Student: The target is a stress-response A/B barrel domain-containing protein from Microbacterium.
Target sequence: MAIRHIVLFQLAASDPETRAAHAAEAKERLEALVGVVPGLLELTVSRNAAYEGENHDIVLDALFPDLAALEAYQVHPAHVEAARFVGSVRSGRAAIDLEV
Starting nanobody, each chain numbered straight through from its first residue: QVQLVESGGGLVQAGGSLRLSCVVSGSISRYSLYGWYRQAPGKQRELVAAISPGGFIGYVDSVKGRFTISKDNAKKTVYLQMNSLKPEDTADYFCNLFNPFEVGGDVWGQGTQVTVSS

Structure prediction before any mutation:
Amino acid sequence: MAIRHIVLFQLAASDPETRAAHAAEAKERLEALVGVVPGLLELTVSRNAAYEGENHDIVLDALFPDLAALEAYQVHPAHVEAARFVGSVRSGRAAIDLEV
Amino acid sequence: QVQLVESGGGLVQAGGSLRLSCVVSGSISRYSLYGWYRQAPGKQRELVAAISPGGFIGYVDSVKGRFTISKDNAKKTVYLQMNSLKPEDTADYFCNLFNPFEVGGDVWGQGTQVTVSS
Repeated sequence: MAIRHIVLFQLAASDPETRAAHAAEAKERLEALVGVVPGLLELTVSRNAAYEGENHDIVLDALFPDLAALEAYQVHPAHVEAARFVGSVRSGRAAIDLEV
Repeated sequence: QVQLVESGGGLVQAGGSLRLSCVVSGSISRYSLYGWYRQAPGKQRELVAAISPGGFIGYVDSVKGRFTISKDNAKKTVYLQMNSLKPEDTADYFCNLFNPFEVGGDVWGQGTQVTVSS
């Protein structure tokens, strides 16, 4: 059963230019994982377009062929480094994993 | 409060083996990844290996097939077995706990030095 992995992040910076720069870097680091992490079929990172301050700031949307591939992704060295960057700039996280 | 203490470093000739240990004291989140990182002089700290709570393992390509990460949950200890060591493996090695679900969920040990002589 394929898994769609969706993660919302709140970014910590209060300055809009810094927050936008962090969002862009998160996008670059995370989207670069496609073709590097085995089993990662799709990954996009997008900016929130409305209700700034209420909504989360960015969304990660990734597709895996099964749960095992999602779990392997979590410990893949390239992902660990990207996750460490995101962790350094985020203030909040919410996630859901869907069978598709 | 979580603390990490590494041991097992030392001087070894190329081709030799070392086993690093990292003893964890305190509470460990069930979501934390355990990792081994290394830092050579003048270089950035780099991930070497990671193991998830569920036992999934990742290695960087440069150590794949030579290094093995493992853990003993009863002893709260994480190991790095390093075989076929090369001079390029010379570095300070650091144990890490990383909780990706929490802000500031990162804990580091003080490190243990590994020197591989040619």
The structures and rankings we discuss all come from a structure prediction model, and no experiment has tested them.

Student: The first change is A50D. Ala50 is in the nanobody's CDR2 and only grazes the target's Val75. What does a small acidic side chain do there?

Tutor: The calculation sees no clear difference, so the starting design remains the current lead. Asp50 now rests against Val75. Elsewhere, the binder's Phe56 gains Val75, Phe98 gains Val80 and Val103 gains Arg90, while Trp108 loses Arg84. These shifts may offset one another, but the contacts don't settle it.

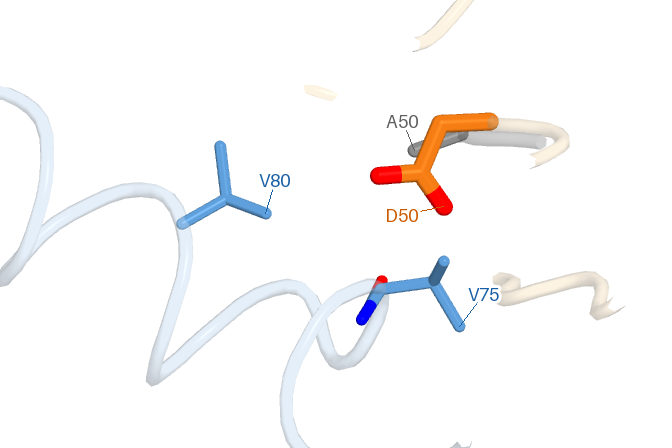
A50D in close-up, with the target's Val75 and Val80 in blue, the old side chain in gray and the new one in orange. Dashes in these pictures mark polar contacts in a single prediction; only those that persist from model to model count as bonds in the text.

Student: Next is G58K, also in CDR2. Gly58 has no side chain and lies at the edge of the target's Val75 and Pro77. What happens when it becomes a long, positive lysine?

Tutor: This design ranks worse, and the lead is unchanged. The model can't place Lys58 with any confidence. A likely reason is that a bulky charge gains little beside two nonpolar residues.

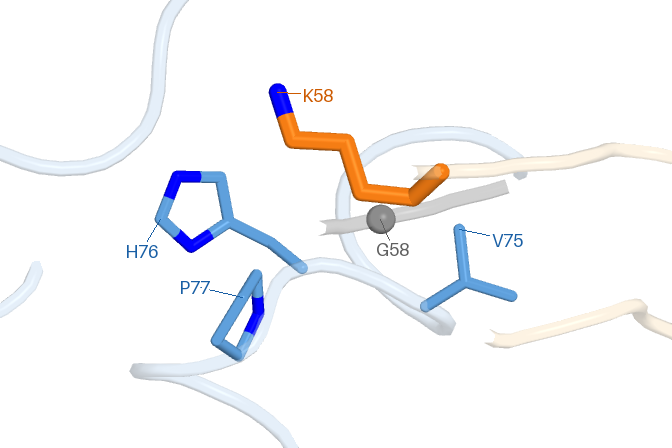
G58K in close-up, with the target's Val75, His76 and Pro77.

Student: What about S52L? Ser52, another CDR2 residue, has slight contact with the target's Val75, and leucine is larger and greasier.

Tutor: The change is disfavored by the calculation, so Ser52 stays. Leu52 has no reliable modelled position. Leucine should suit a valine neighbor, so polarity doesn't explain the result; the extra bulk may be the problem.

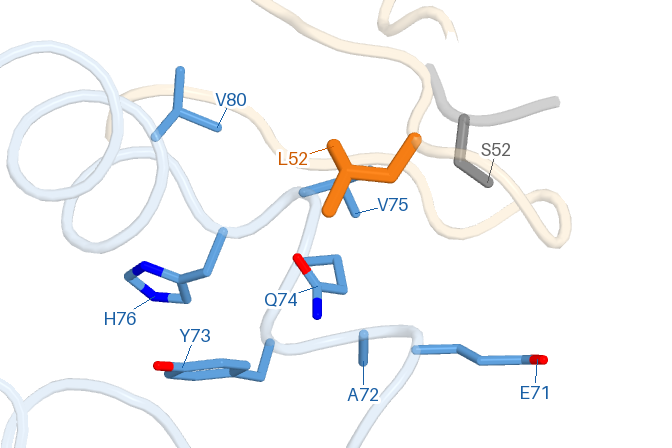
S52L laid onto the earlier design's pose, near target residues Glu71 to His76 and Val80.

Student: Now two CDR3 changes together, N96Y + V103Y. Asn96 lightly touches the target's Arg84, and Val103 packs against Ser91. Do two tyrosines serve better?

Tutor: Predicted affinity decreases, and both original residues are kept. Neither tyrosine settles into a dependable pose. Two large rings may be too much for this loop, but the pair can't tell us which one does the harm.

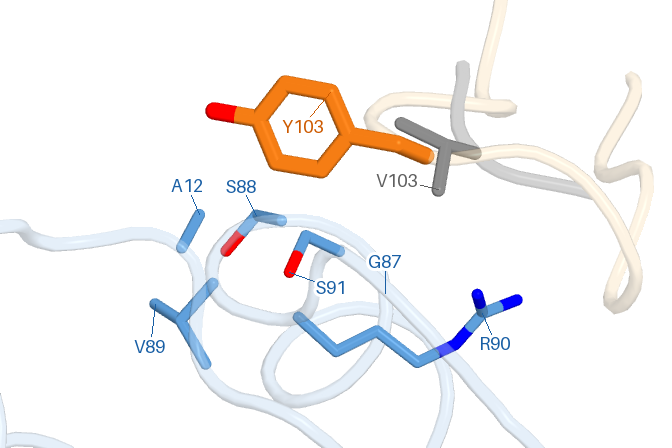
V103Y in close-up, with the target's Ala12 and the stretch from Gly87 to Ser91.

Student: F56Y is a gentler swap. Phe56 in CDR2 lies against the target's Ala68, Glu71 and Ala72. Does adding a hydroxyl matter?

Tutor: It ranks level with the current lead, which therefore keeps Phe56. Tyr56 holds all three contacts and adds a hydrogen bond to Glu71. Since the aromatic ring is preserved, the packing probably matters more here than the extra polar contact.

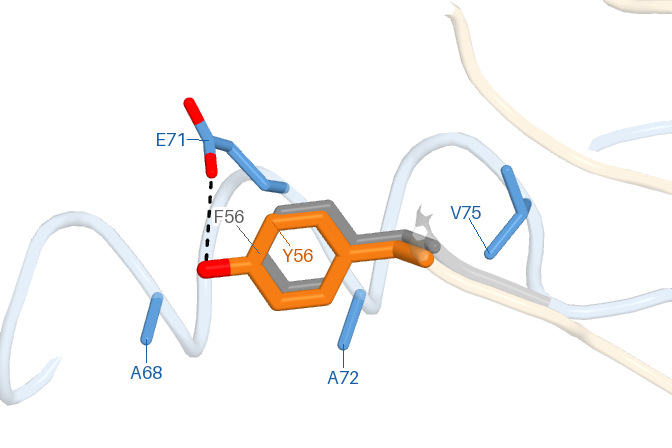
F56Y in close-up, with the target's Ala68, Glu71, Ala72 and Val75.

Student: In I57T, CDR2 residue Ile57 gives way to a smaller, more polar threonine. The isoleucine makes only marginal contact with the target's Val75. Is that enough to matter?

Tutor: Apparently not: predicted affinity is about the same, and the lead stands. Thr57 has the same marginal contact with Val75. A side chain that contributes so little can probably change without much consequence.

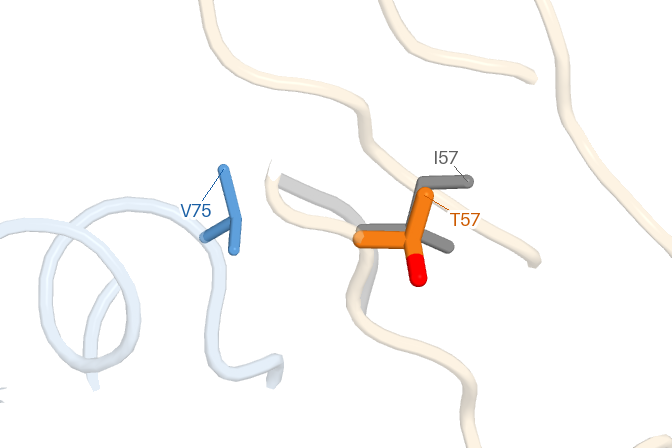
I57T in close-up, beside the target's Val75.

Student: F98L goes to the CDR3 residue that packs on the target's Ala83 and Arg84. Leucine is still nonpolar, but it has no ring. Is it an adequate substitute?

Tutor: The calculation puts this one lower, so Phe98 remains. Leu98 isn't placed confidently against the target. Because leucine is also greasy, the lost aromatic surface is the likelier reason.

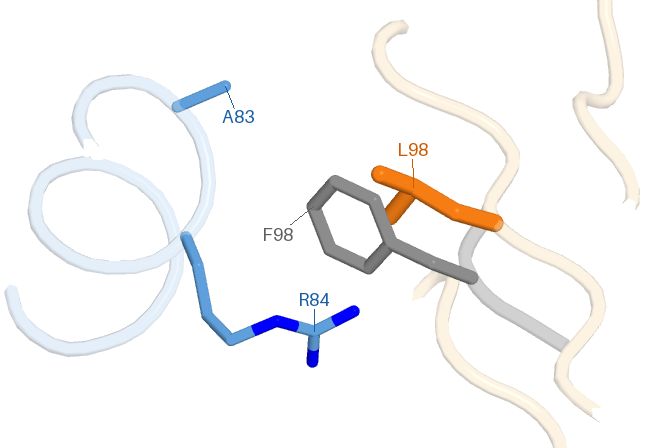
F98L in close-up, with the target's Ala83 and Arg84.

Student: With E102Y, an acidic CDR3 residue becomes an aromatic one. Glu102 sits near the target's Arg90 but hardly contacts it. Does removing the negative charge cost anything?

Tutor: No clear cost appears; the two designs rank about equally, and the lead keeps Glu102. Tyr102 touches Arg90 just as lightly. The glutamate's charge was probably doing little for binding in the model.

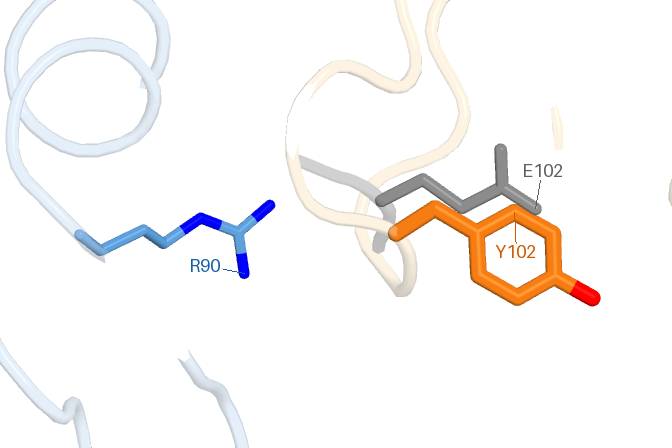
E102Y in close-up, beside the target's Arg90.

Student: Y59G strips a whole side chain from the end of CDR2. Tyr59 has just a faint contact with the target's Pro77. Can it be spared?

Tutor: The prediction says otherwise: this design ranks worse, and Tyr59 is retained. No trustworthy arrangement emerges around Gly59. So faint a contact doesn't explain the drop; glycine's added flexibility may loosen the loop.

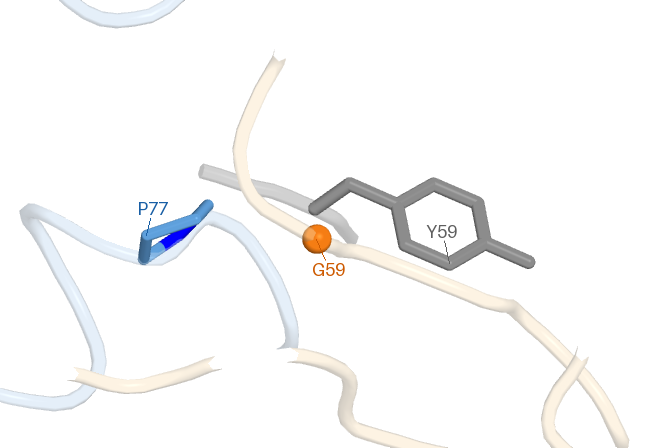
Y59G in close-up, beside the target's Pro77.

Student: Back to position 102, this time with E102W. The starting point is the same glutamate near the target's Arg90, but tryptophan is larger still. Does size change the picture?

Tutor: It doesn't: the ranking hardly moves, and the current lead is carried forward. Trp102 also stays at the margin of Arg90. A bigger side chain probably can't help if it gains no real contact.

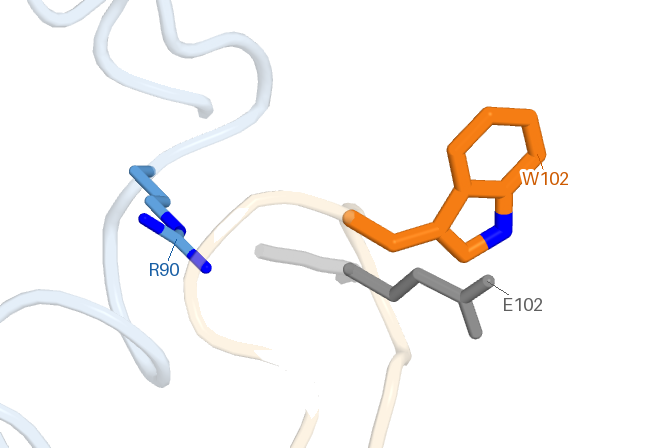
E102W in close-up, beside the target's Arg90.

Student: N96L tests position 96 alone. Asn96 in CDR3 has its light touch on the target's Arg84, and leucine gives up the polar group. What follows?

Tutor: Predicted affinity is essentially unchanged, so Asn96 stays in the lead. Leu96 touches Arg84 as lightly as before, while the binder's Tyr37 gains packing and a hydrogen bond with the target's Glu81. That gain doesn't lift the ranking, and the contacts don't say why.

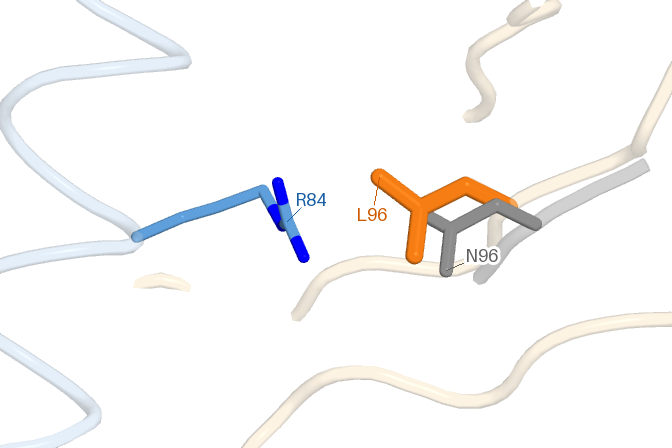
N96L in close-up, beside the target's Arg84.

Student: F56R replaces the CDR2 ring that packs on the target's Ala68, Glu71 and Ala72. Arginine could, in principle, pair with Glu71. Does it?

Tutor: The change is disfavored, and Phe56 is kept. The model gives Arg56 no clear position, so no such pairing can be relied on. Losing the nonpolar ring beside two alanines is a plausible reason.

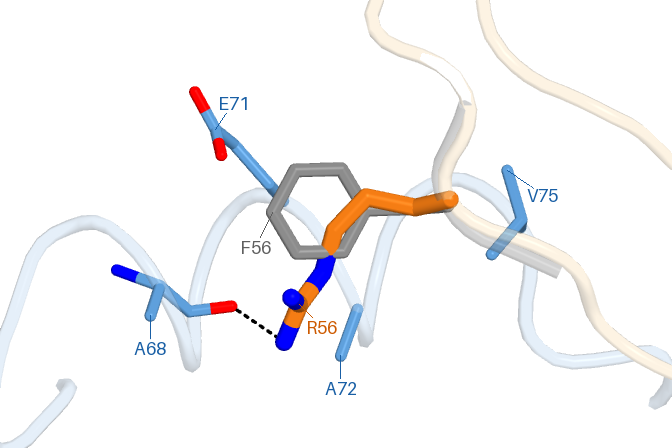
F56R in close-up, with the target's Ala68, Glu71, Ala72 and Val75.

Student: P100Q is in CDR3. Pro100 uses its backbone to hydrogen-bond with the target's Arg90. What might a polar side chain do at that spot?

Tutor: Predicted affinity increases, and this design becomes the current lead. Gln100 keeps the backbone hydrogen bond to Arg90 and adds one to the target's Gln74. Glutamine offers a polar side chain that proline lacks, which probably accounts for the gain.

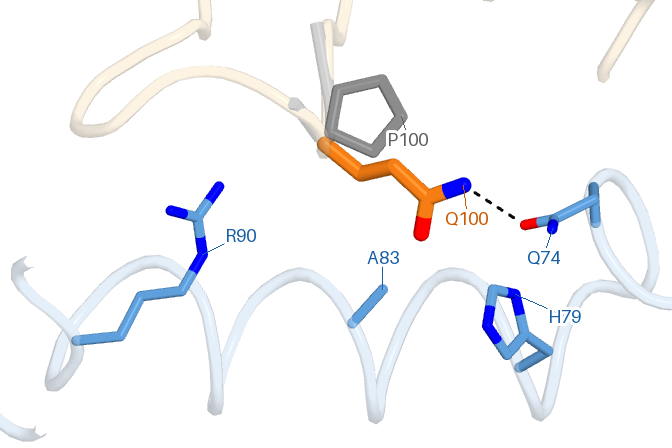
P100Q in close-up, with the target's Gln74, His79, Ala83 and Arg90.

Student: Starting from that lead, G58E + F101Y changes both CDR2 and CDR3. Gly58 skirts the target's Val75 and Pro77, while Phe101 packs on Arg93. How does the pair do?

Tutor: It ranks worse, so the lead with Gln100 stands. Glu58 packs on Pro77, and Tyr101 keeps Arg93 while adding a hydrogen bond to Gln74. The binder's Tyr37 also hydrogen-bonds to Arg84, and Asp106 packs on it. However, Leu47 loses Val80 and Val60 loses Pro77. That lost nonpolar packing may outweigh the gains, though neither change can be blamed separately.

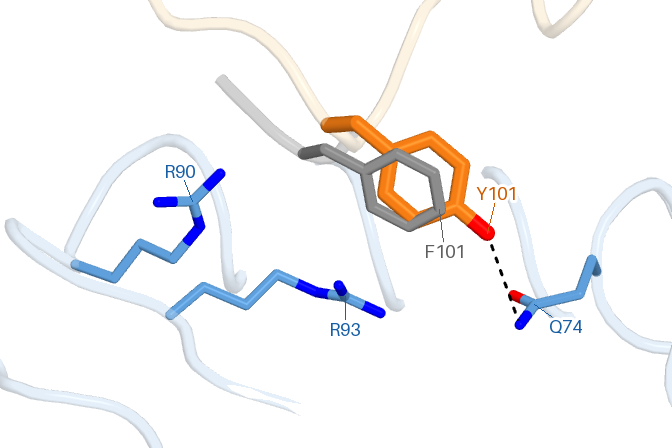
F101Y in close-up, with the target's Gln74, Arg90 and Arg93.

Student: F98V + Q100E alters two CDR3 positions. Phe98 packs on the target's Ala83 and Arg84; Gln100 hydrogen-bonds to Gln74 and, through its backbone, to Arg90. Can valine and glutamate take over?

Tutor: The calculation disfavors this pair strongly, and the lead is untouched. Neither new residue has a believable pose. Valine is smaller and has no ring, which may weaken the packing, but the share due to each change is unknown.

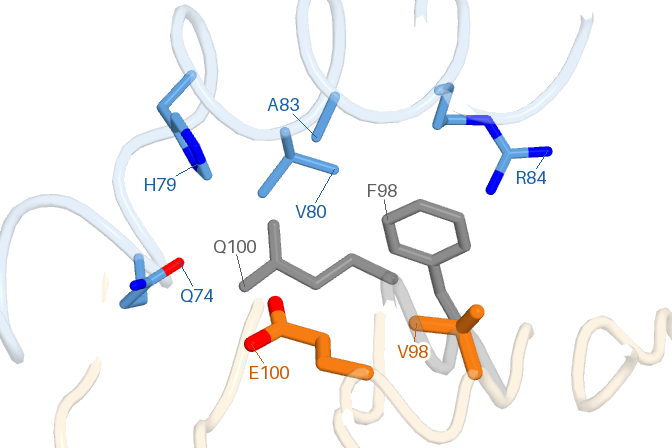
F98V + Q100E laid onto the earlier design's pose, near the target's Gln74, His79, Val80, Ala83 and Arg84.

Student: F98W keeps an aromatic residue at position 98 but makes it larger. Phe98 has the same packing on the target's Ala83 and Arg84. Is there a use for the extra surface?

Tutor: There seems to be: predicted affinity is far higher, and this becomes the current lead. Trp98 still packs on Ala83 and Arg84. Around it, the binder's Tyr37 and Asn96 gain hydrogen bonds to Arg84, and Glu102 gains a backbone one to Arg90, while Trp108 loses Arg84. The broader aromatic surface is the probable reason.

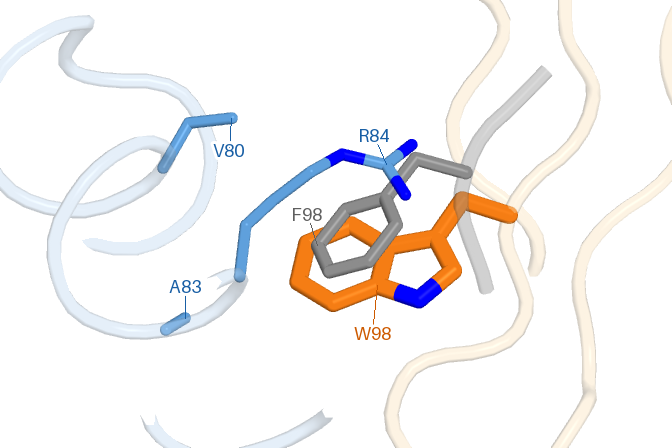
F98W in close-up, with the target's Val80, Ala83 and Arg84.

Student: Now G54K + V103I, built on the tryptophan design. Gly54 in CDR2 has no steady contact with the target, and Val103 in CDR3 packs on Ser91. What do a lysine and a slightly larger nonpolar residue bring?

Tutor: This design ranks better and replaces the lead. Lys54 packs on the target's Glu71 and forms a salt bridge with it, while Ile103 keeps the packing on Ser91. Glu102 loses its backbone hydrogen bond to Arg90. Opposite charges make Lys54 a plausible contributor, but the two changes were never separated.

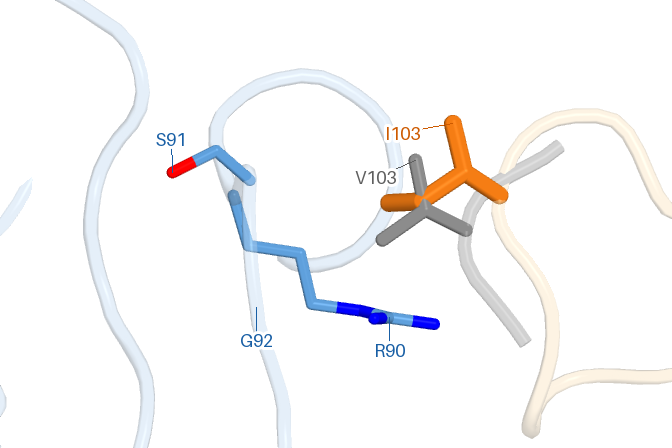
V103I in close-up, with the target's Arg90, Ser91 and Gly92.

Student: Which design finishes on top?

Tutor: That one does. It carries G54K + F98W + P100Q + V103I, and its predicted affinity is far higher than the starting design's.
Final sequence: QVQLVESGGGLVQAGGSLRLSCVVSGSISRYSLYGWYRQAPGKQRELVAAISPKGFIGYVDSVKGRFTISKDNAKKTVYLQMNSLKPEDTADYFCNLWNQFEIGGDVWGQGTQVTVSS

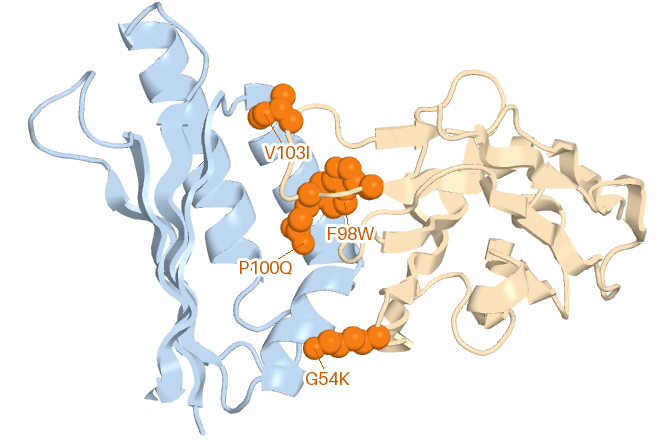
The whole final complex, with the target in pale blue, the nanobody in pale orange and the changed side chains as orange spheres.

Student: So what does this target want from a binder?

Tutor: The predictions favor a large aromatic residue at position 98, against the target's Ala83 and Arg84. Tryptophan ranks far above phenylalanine, and leucine falls below it. Position 56 also favors a ring, packed on Ala68, Glu71 and Ala72: phenylalanine and tyrosine rank alike, while arginine does worse.

Student: And the polar contacts?

Tutor: At position 100, glutamine is favored, reaching Gln74 while its backbone holds Arg90. Lysine at 54 suits the acidic Glu71, and isoleucine at 103 fits by Ser91, though those two were only tried together. In the final model, Asp106 also forms a salt bridge with Arg84, and Leu47 and Val60 supply nonpolar packing around Pro77. Those three were never varied.

Student: What should a designer avoid?

Tutor: The predictions advise against lysine at 58, leucine at 52 and glycine at 59. Glutamate at 58 and tyrosine at 96 or 103 are doubtful, since they appeared only in pairs that ranked worse. Positions 50, 57 and 102 tolerated the changes tried, as did 96 with leucine, so they look like poor places to seek large gains.